The target is an SH2 domain-containing protein from Neobatrachia.

Target sequence: MGLESKPWYGGEMERREAEWALRRINKDGCFLVRHSSAQNQSHSYTLAVLYHDHIYNIPIRTAGTLGFSLGKEGKRHEEVFPSIVHLIEHYQIEQLYLVNRQTSERESTALLYPALL

Starting minibinder sequence: MEEIIKKAKKEYKKFAKEIAEKYGYDPETVKLKELFAEKEGDYIRIYFIILPPHGNPPRYHSFKIELKELLQ

In silico complex, binder last:
Amino acid sequence: MGLESKPWYGGEMERREAEWALRRINKDGCFLVRHSSAQNQSHSYTLAVLYHDHIYNIPIRTAGTLGFSLGKEGKRHEEVFPSIVHLIEHYQIEQLYLVNRQTSERESTALLYPALL
Amino acid sequence: MEEIIKKAKKEYKKFAKEIAEKYGYDPETVKLKELFAEKEGDYIRIYFIILPPHGNPPRYHSFKIELKELLQ
């Protein structure tokens, strides 16, 4: 699906390297996708987003055999996307909701700036 | 088992119509298509499609229901 050519796909990039790339851009809504640290077989990718000086690492999980869902396991309702590319393109247009764990405040942003140009 | 499936089908249709309204579609004009269900711990997760009118692309969703709610 052209995933390897996307300016937001970091492949095997480690978490610290990904965070450095986001901080180098340092704009709200900058983002990338990387492989997860292989600790859990329920997901293989992570969406990393910088917003208001905080980096959110959101798992991208397989959803049965249909594709991918965004967010941690256990949500009552999930939208399912046929590919990582479709998922990212959706959130480049639609608001992605973020929950700051320390404040419990909900924030939102679209995915605005690919971090690996 | 048949009653559990029937109850689950009623619950997902209600929820799917609410989601269609959230996206601005008239729930009377969209079509819903059930794909499959799978057990997820103490839940059944139903995968389905919302087909909006006028050639808009299908939207894929899932919704989970507690088994305890279905066994009554």

All structures and binding effects described here are predicted by computation, so please don't take them as experimental results.

The first mutant is p.Phe36Val, in the binder's first strand, where the phenylalanine rests against target Leu66. Predicted binding is about the same, so the starting design remains the incumbent. Valine makes no steady target contact. Binder Arg45 and Lys64 lose hydrogen bonds to the target backbone, while binder Glu69 gains a salt bridge to target Arg76. The aromatic ring seems dispensable.

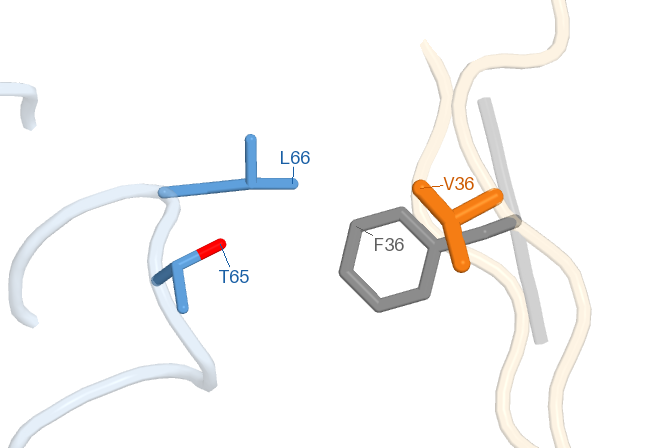
The p.Phe36Val edit near target Thr65 and Leu66, with the old side chain gray, the new one orange and target residues blue. The close-ups each come from a single predicted structure, whose polar contacts are dashed; only those that persist from model to model count as bonds in the text.

The edit p.Pro52Asp replaces a binder loop residue that has no lasting contact with the target. Predicted affinity hardly moves, and the proline stays. Aspartate doesn't engage the target either, which probably explains the indifference. A salt bridge appears between binder Arg45 and target Glu78, without evident benefit.

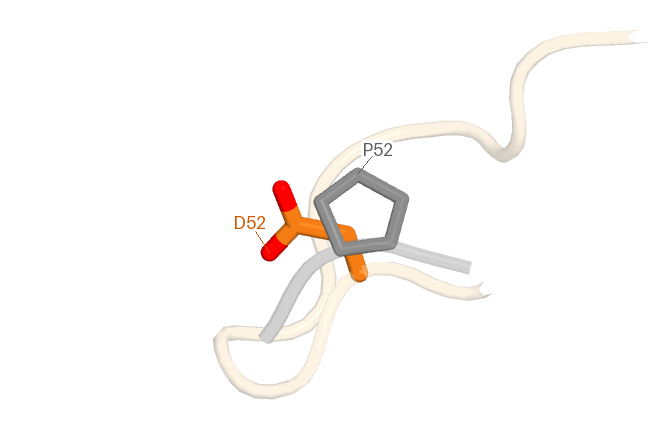
The p.Pro52Asp edit, with no target residue close enough to draw.

In the binder's second strand, p.Arg45Tyr replaces an arginine that hydrogen-bonds to the backbone of target Lys75. This is predicted to destabilize the complex, and the edit is dropped. The mutant cannot be placed on the target with confidence, so its contacts are unknown. A rigid, neutral ring may be a poor substitute for a long, positive side chain.

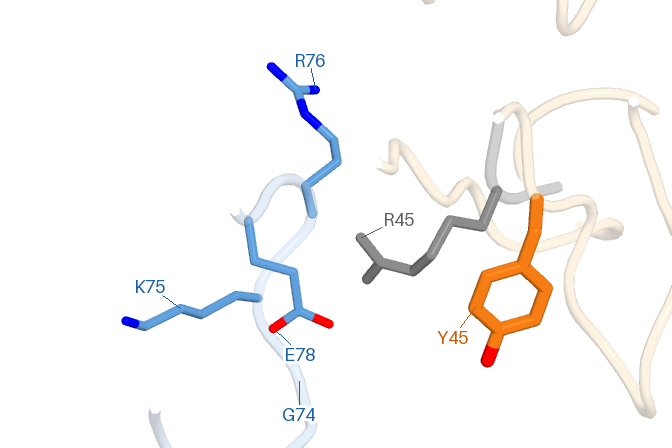
The p.Arg45Tyr edit beside target Gly74, Lys75, Arg76 and Glu78.

With p.Arg45His, a smaller polar ring replaces that same arginine and its link to the target Lys75 backbone. Predicted binding is weaker, so arginine stays. Again the modelled arrangement is too uncertain to interpret. Both results suggest that this position needs arginine's reach or charge, which would suit a site near acidic target Glu78.

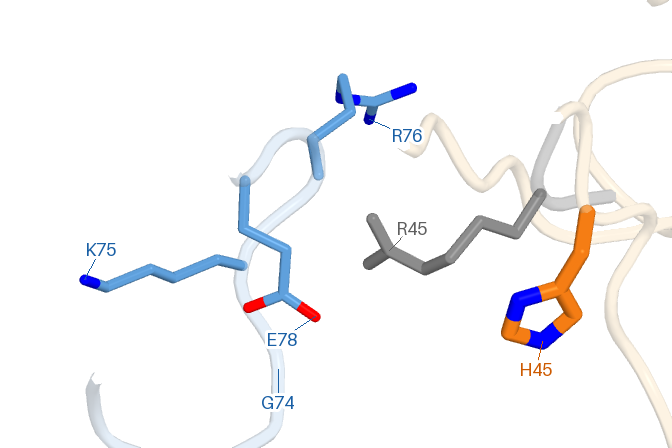
The p.Arg45His edit beside target Gly74, Lys75, Arg76 and Glu78.

Next is p.Tyr60Met, in the binder's third strand. The tyrosine lies against target Val80 and pairs with it through a backbone hydrogen bond. Predicted affinity rises, making this mutant the incumbent. Methionine keeps both interactions and also reaches target Leu66, while binder Arg45 forms a salt bridge with target Glu78. A flexible, nonpolar chain plausibly fits this hydrophobic patch better than a stiff ring.

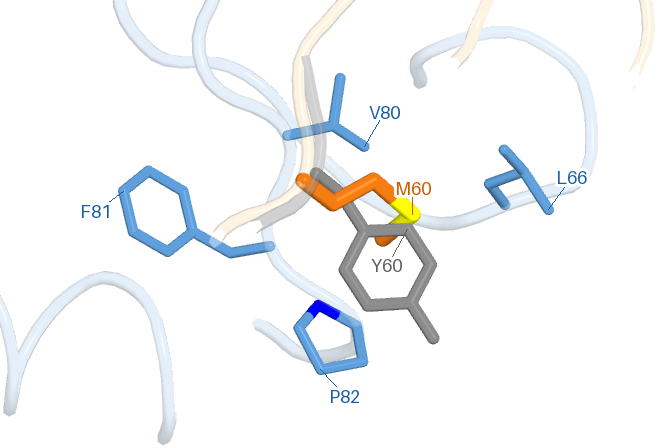
The p.Tyr60Met edit with target Leu66, Val80, Phe81 and Pro82.

On that background, p.Phe36Arg swaps the ring touching target Leu66 for a long, charged chain. Predicted binding is essentially unchanged, and the incumbent holds. Arginine still contacts Leu66 and adds a hydrogen bond to target Thr65. However, the bridge from binder Arg45 to target Glu78 disappears, as does the contact of binder Lys64 with target Lys75. The gains and losses may cancel.

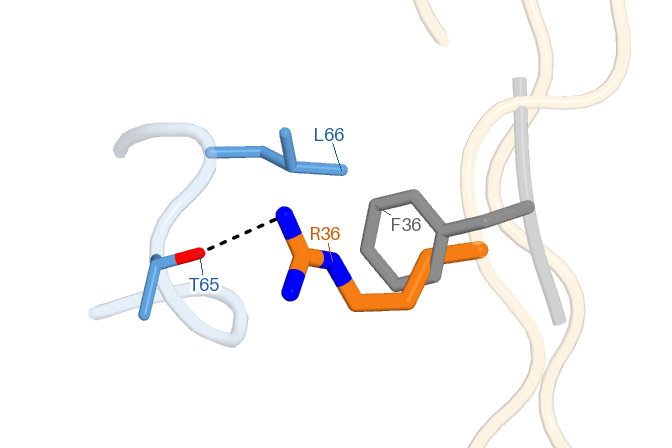
The p.Phe36Arg edit near target Thr65 and Leu66.

The mutant p.Met60Leu alters the binder residue that touches target Leu66 and Val80 and pairs with the Val80 backbone. It is predicted to diminish binding, so methionine is retained. Leucine makes the same direct contacts, but binder Tyr47 loses touch with target Val80 and the Arg45 salt bridge goes. Hydrophobicity alone is apparently insufficient, and an unbranched chain may leave its neighbors better placed.

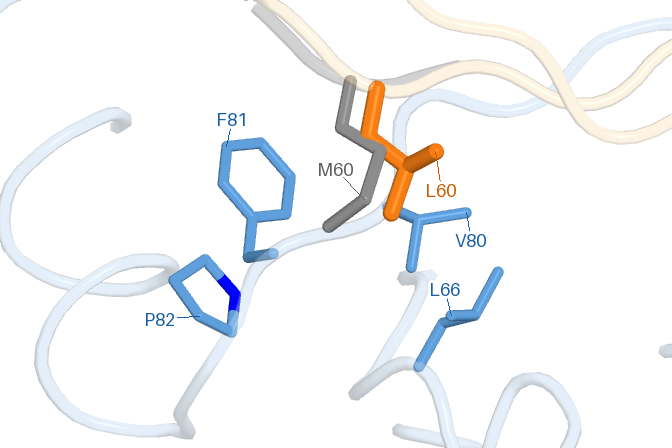
The p.Met60Leu edit with target Leu66, Val80, Phe81 and Pro82.

Further along the third strand comes p.Lys64Leu. This lysine hydrogen-bonds to the backbone of target Gly74, leans on target Lys75 and Arg76, and pairs backbone to backbone with Arg76. Predicted affinity stays level, and the edit is not kept. Leucine preserves the pairing and sits against Gly74 and Arg76. Its nonpolar contact may make up for the lost hydrogen bond.

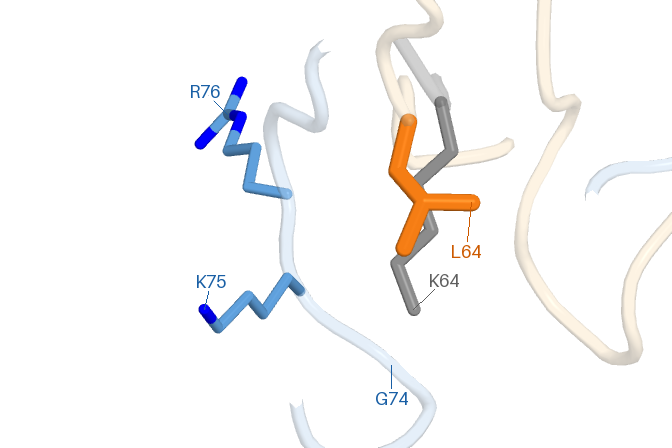
The p.Lys64Leu edit beside target Gly74, Lys75 and Arg76.

In p.Arg59Lys, the third-strand arginine that forms a salt bridge with target Glu79 becomes another positive residue. Predicted affinity falls, leaving the incumbent in place. Lysine only grazes Glu79. The likely reason is that arginine's longer reach and broad guanidinium group engage the carboxylate in a way that charge alone cannot.

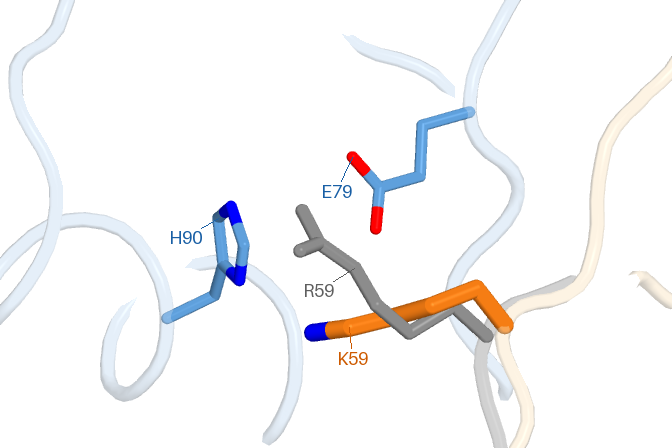
The p.Arg59Lys edit near target Glu79 and His90.

The edit p.Glu38Lys reverses the charge of a first-strand residue that just brushes target Gly64. It has no clear effect on predicted binding and is set aside. Lysine finds no stable partner, and binder Tyr47 loses its contact with target Val80. The position is probably too peripheral for its charge to matter much.

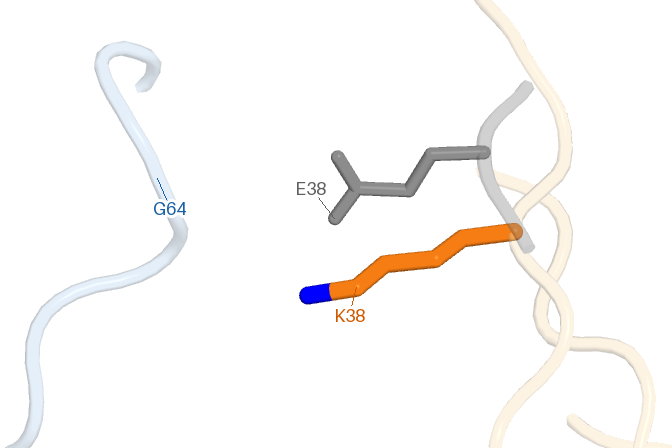
The p.Glu38Lys edit near target Gly64.

With p.Phe36Pro, the ring against target Leu66 gives way to a residue that restricts the backbone. Predicted binding is comparable, so the incumbent is unchanged. Proline makes no steady contact, and the interface rearranges. Binder Glu38 hydrogen-bonds to target Thr65 and binder Arg45 meets target Ala63. Meanwhile, Arg45 and binder His61 lose their hydrogen bonds, and binder Tyr47 leaves target Val80. These shifts seem to balance out.

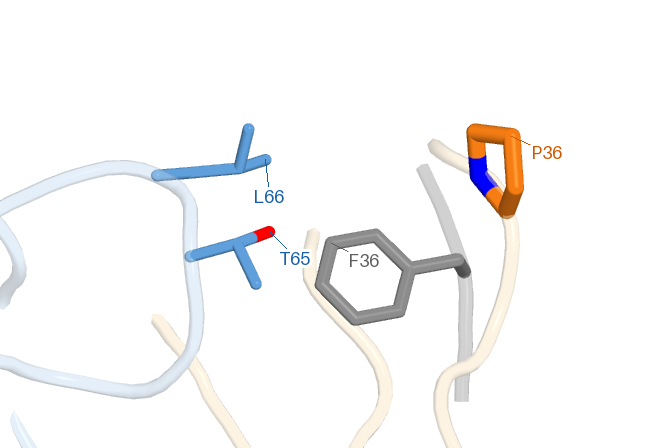
The p.Phe36Pro edit near target Thr65 and Leu66.

Then comes p.Lys64Arg, replacing the lysine that bonds to the backbones of target Gly74 and Arg76 and lies along target Lys75 and Arg76. The edit is predicted to stabilize the complex and joins Met60 in the incumbent. Arginine keeps those hydrogen bonds and rests against Gly74 and Arg76. So small a contact change doesn't really explain the gain. Since leucine matched lysine, arginine's shape and hydrogen-bonding geometry may count for more than its charge.

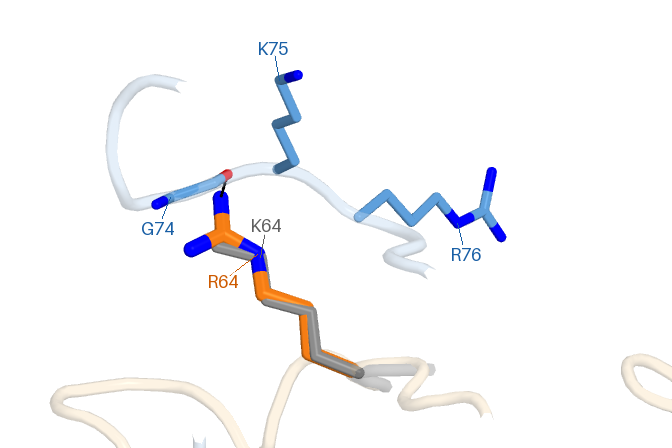
The p.Lys64Arg edit beside target Gly74, Lys75 and Arg76.

In the binder's first helix, p.Phe15Arg changes a residue that, in the incumbent, makes only glancing contact with target Arg76. Predicted binding is much weaker, and phenylalanine stays. Arginine's own contact is just as marginal, but binder Leu35 loses target Leu66 and binder Phe63 loses target Arg76. My inference is that Phe15 supports the binder's hydrophobic core, and a charge there unsettles the strands that face the target.

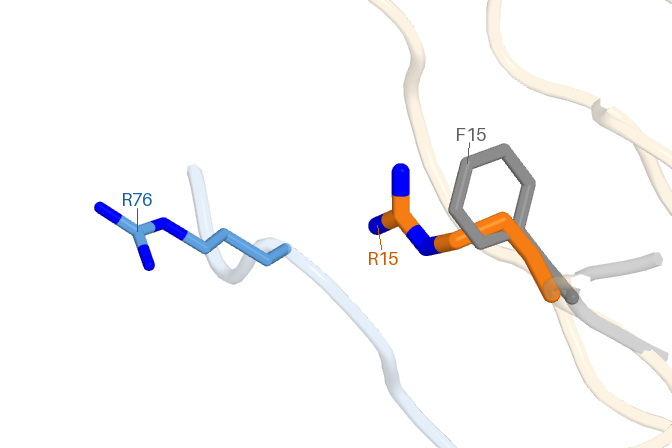
The p.Phe15Arg edit near target Arg76.

The mutant p.Ser62Asp changes the middle of the third strand, where serine pairs with the backbone of target Glu78. Predicted affinity falls sharply, so the edit is discarded. Aspartate keeps the pairing, adds a hydrogen bond to the Glu78 backbone and forms a salt bridge with target Arg61. Binder Glu69 also bridges to target Arg76. Yet binder Arg45, Tyr47 and His61 lose their hydrogen bonds to target Lys75, Gly64 and His77, respectively. Accommodating a carboxylate here probably costs more than the new bridges repay.

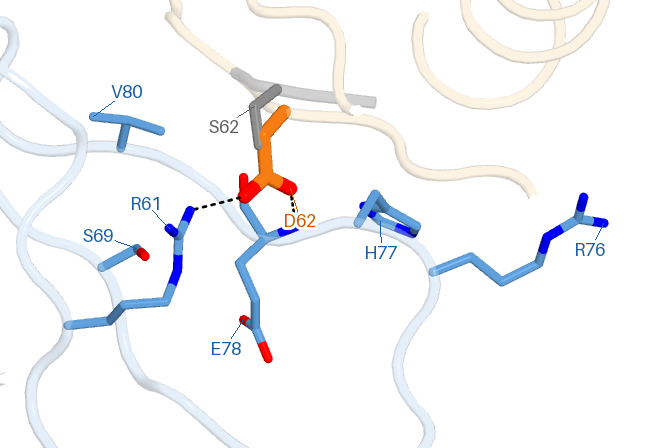
The p.Ser62Asp edit among target Arg61, Ser69, Arg76, His77, Glu78 and Val80.

Back in the first helix, p.Tyr23Phe removes the hydroxyl from a residue that skims target Glu79. Predicted binding is much the same, and tyrosine is retained. Phenylalanine has no persistent target contact, suggesting that the hydroxyl contributes little in this background.

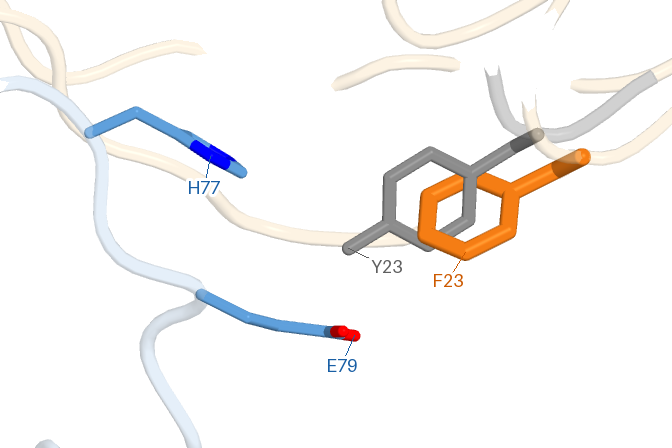
The p.Tyr23Phe edit near target His77 and Glu79.

The edit p.Phe36Glu puts an acidic side chain where the ring meets target Leu66. It is predicted to boost binding and is carried forward with Met60 and Arg64. Glutamate still touches Leu66 and hydrogen-bonds to both the side chain and the backbone of target Thr65. Binder Met60 also gains contact with target Pro82. The backbone bond may be the difference, since a carboxylate can accept a hydrogen bond from an amide NH, which the valine, arginine and proline side chains cannot.

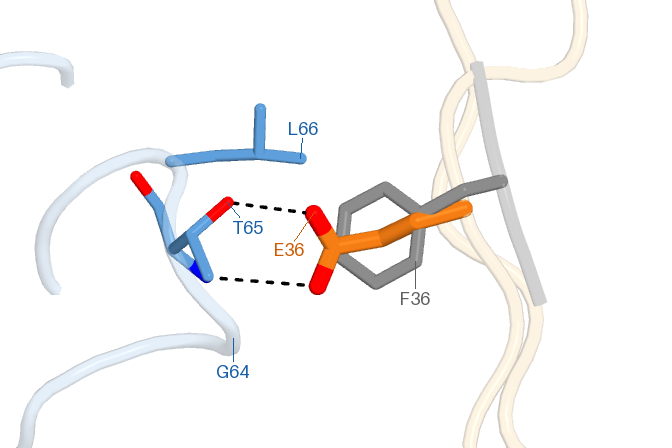
The p.Phe36Glu edit with target Gly64, Thr65 and Leu66.

In the third strand, p.His61Phe replaces a histidine that hydrogen-bonds to target His77 and lies against both His77 and target Glu79. Predicted binding is stronger, and this mutant becomes the incumbent. Phenylalanine keeps only the Glu79 contact, but binder Tyr23 now touches and hydrogen-bonds to His77, and binder Glu36 settles against target Gly64. The Arg45 salt bridge is lost, along with the contacts of binder Phe63 with target Arg76 and binder Arg64 with target Gly74. The nonpolar ring may improve local packing while Tyr23 takes over at His77.

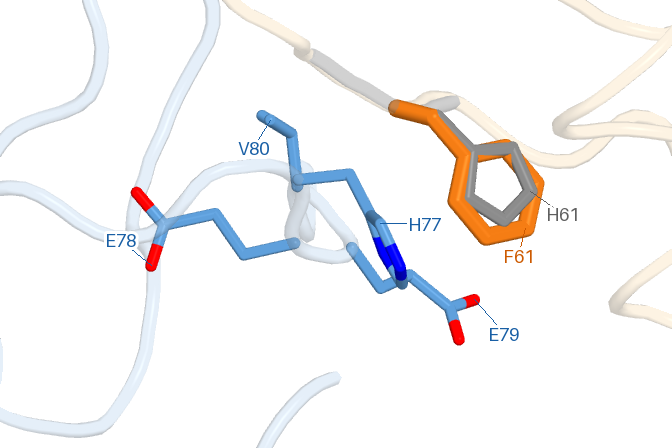
The p.His61Phe edit beside target His77, Glu78, Glu79 and Val80.

The best design overall combines p.Phe36Glu, p.Tyr60Met, p.His61Phe and p.Lys64Arg. Its predicted binding is far stronger than that of the starting design, and its interface is modelled with confidence.

Final sequence: MEEIIKKAKKEYKKFAKEIAEKYGYDPETVKLKELEAEKEGDYIRIYFIILPPHGNPPRMFSFRIELKELLQ

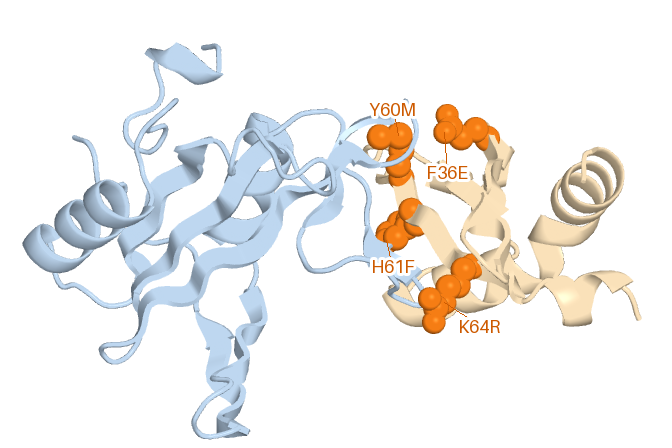
The final complex, with the target pale blue, the binder pale orange and side chains that differ from the start shown as orange spheres.

For this target, the predictions favor a binder strand whose positions 60, 62 and 64 pair with the backbones of target Val80, Glu78 and Arg76. Along that strand, they favor arginine at 59 for target Glu79, flexible methionine at 60 for target Val80 and Pro82, phenylalanine at 61, small neutral serine at 62 and arginine at 64 for the target Gly74 backbone.

On the neighboring strands, they favor arginine at 45 for the target Lys75 backbone and glutamate at 36 for target Thr65. Binder Leu35 and Tyr47 cover target Leu66, while binder Ile19, Lys22, Tyr23 and Phe63 surround target His77, though of these only Tyr23 is varied here.

The predictions argue against tyrosine or histidine at binder position 45, lysine at 59 and leucine or tyrosine at 60, and most strongly against arginine at 15 or aspartate at 62. A new salt bridge is not enough to raise predicted affinity, so check what each edit does to the contacts around it.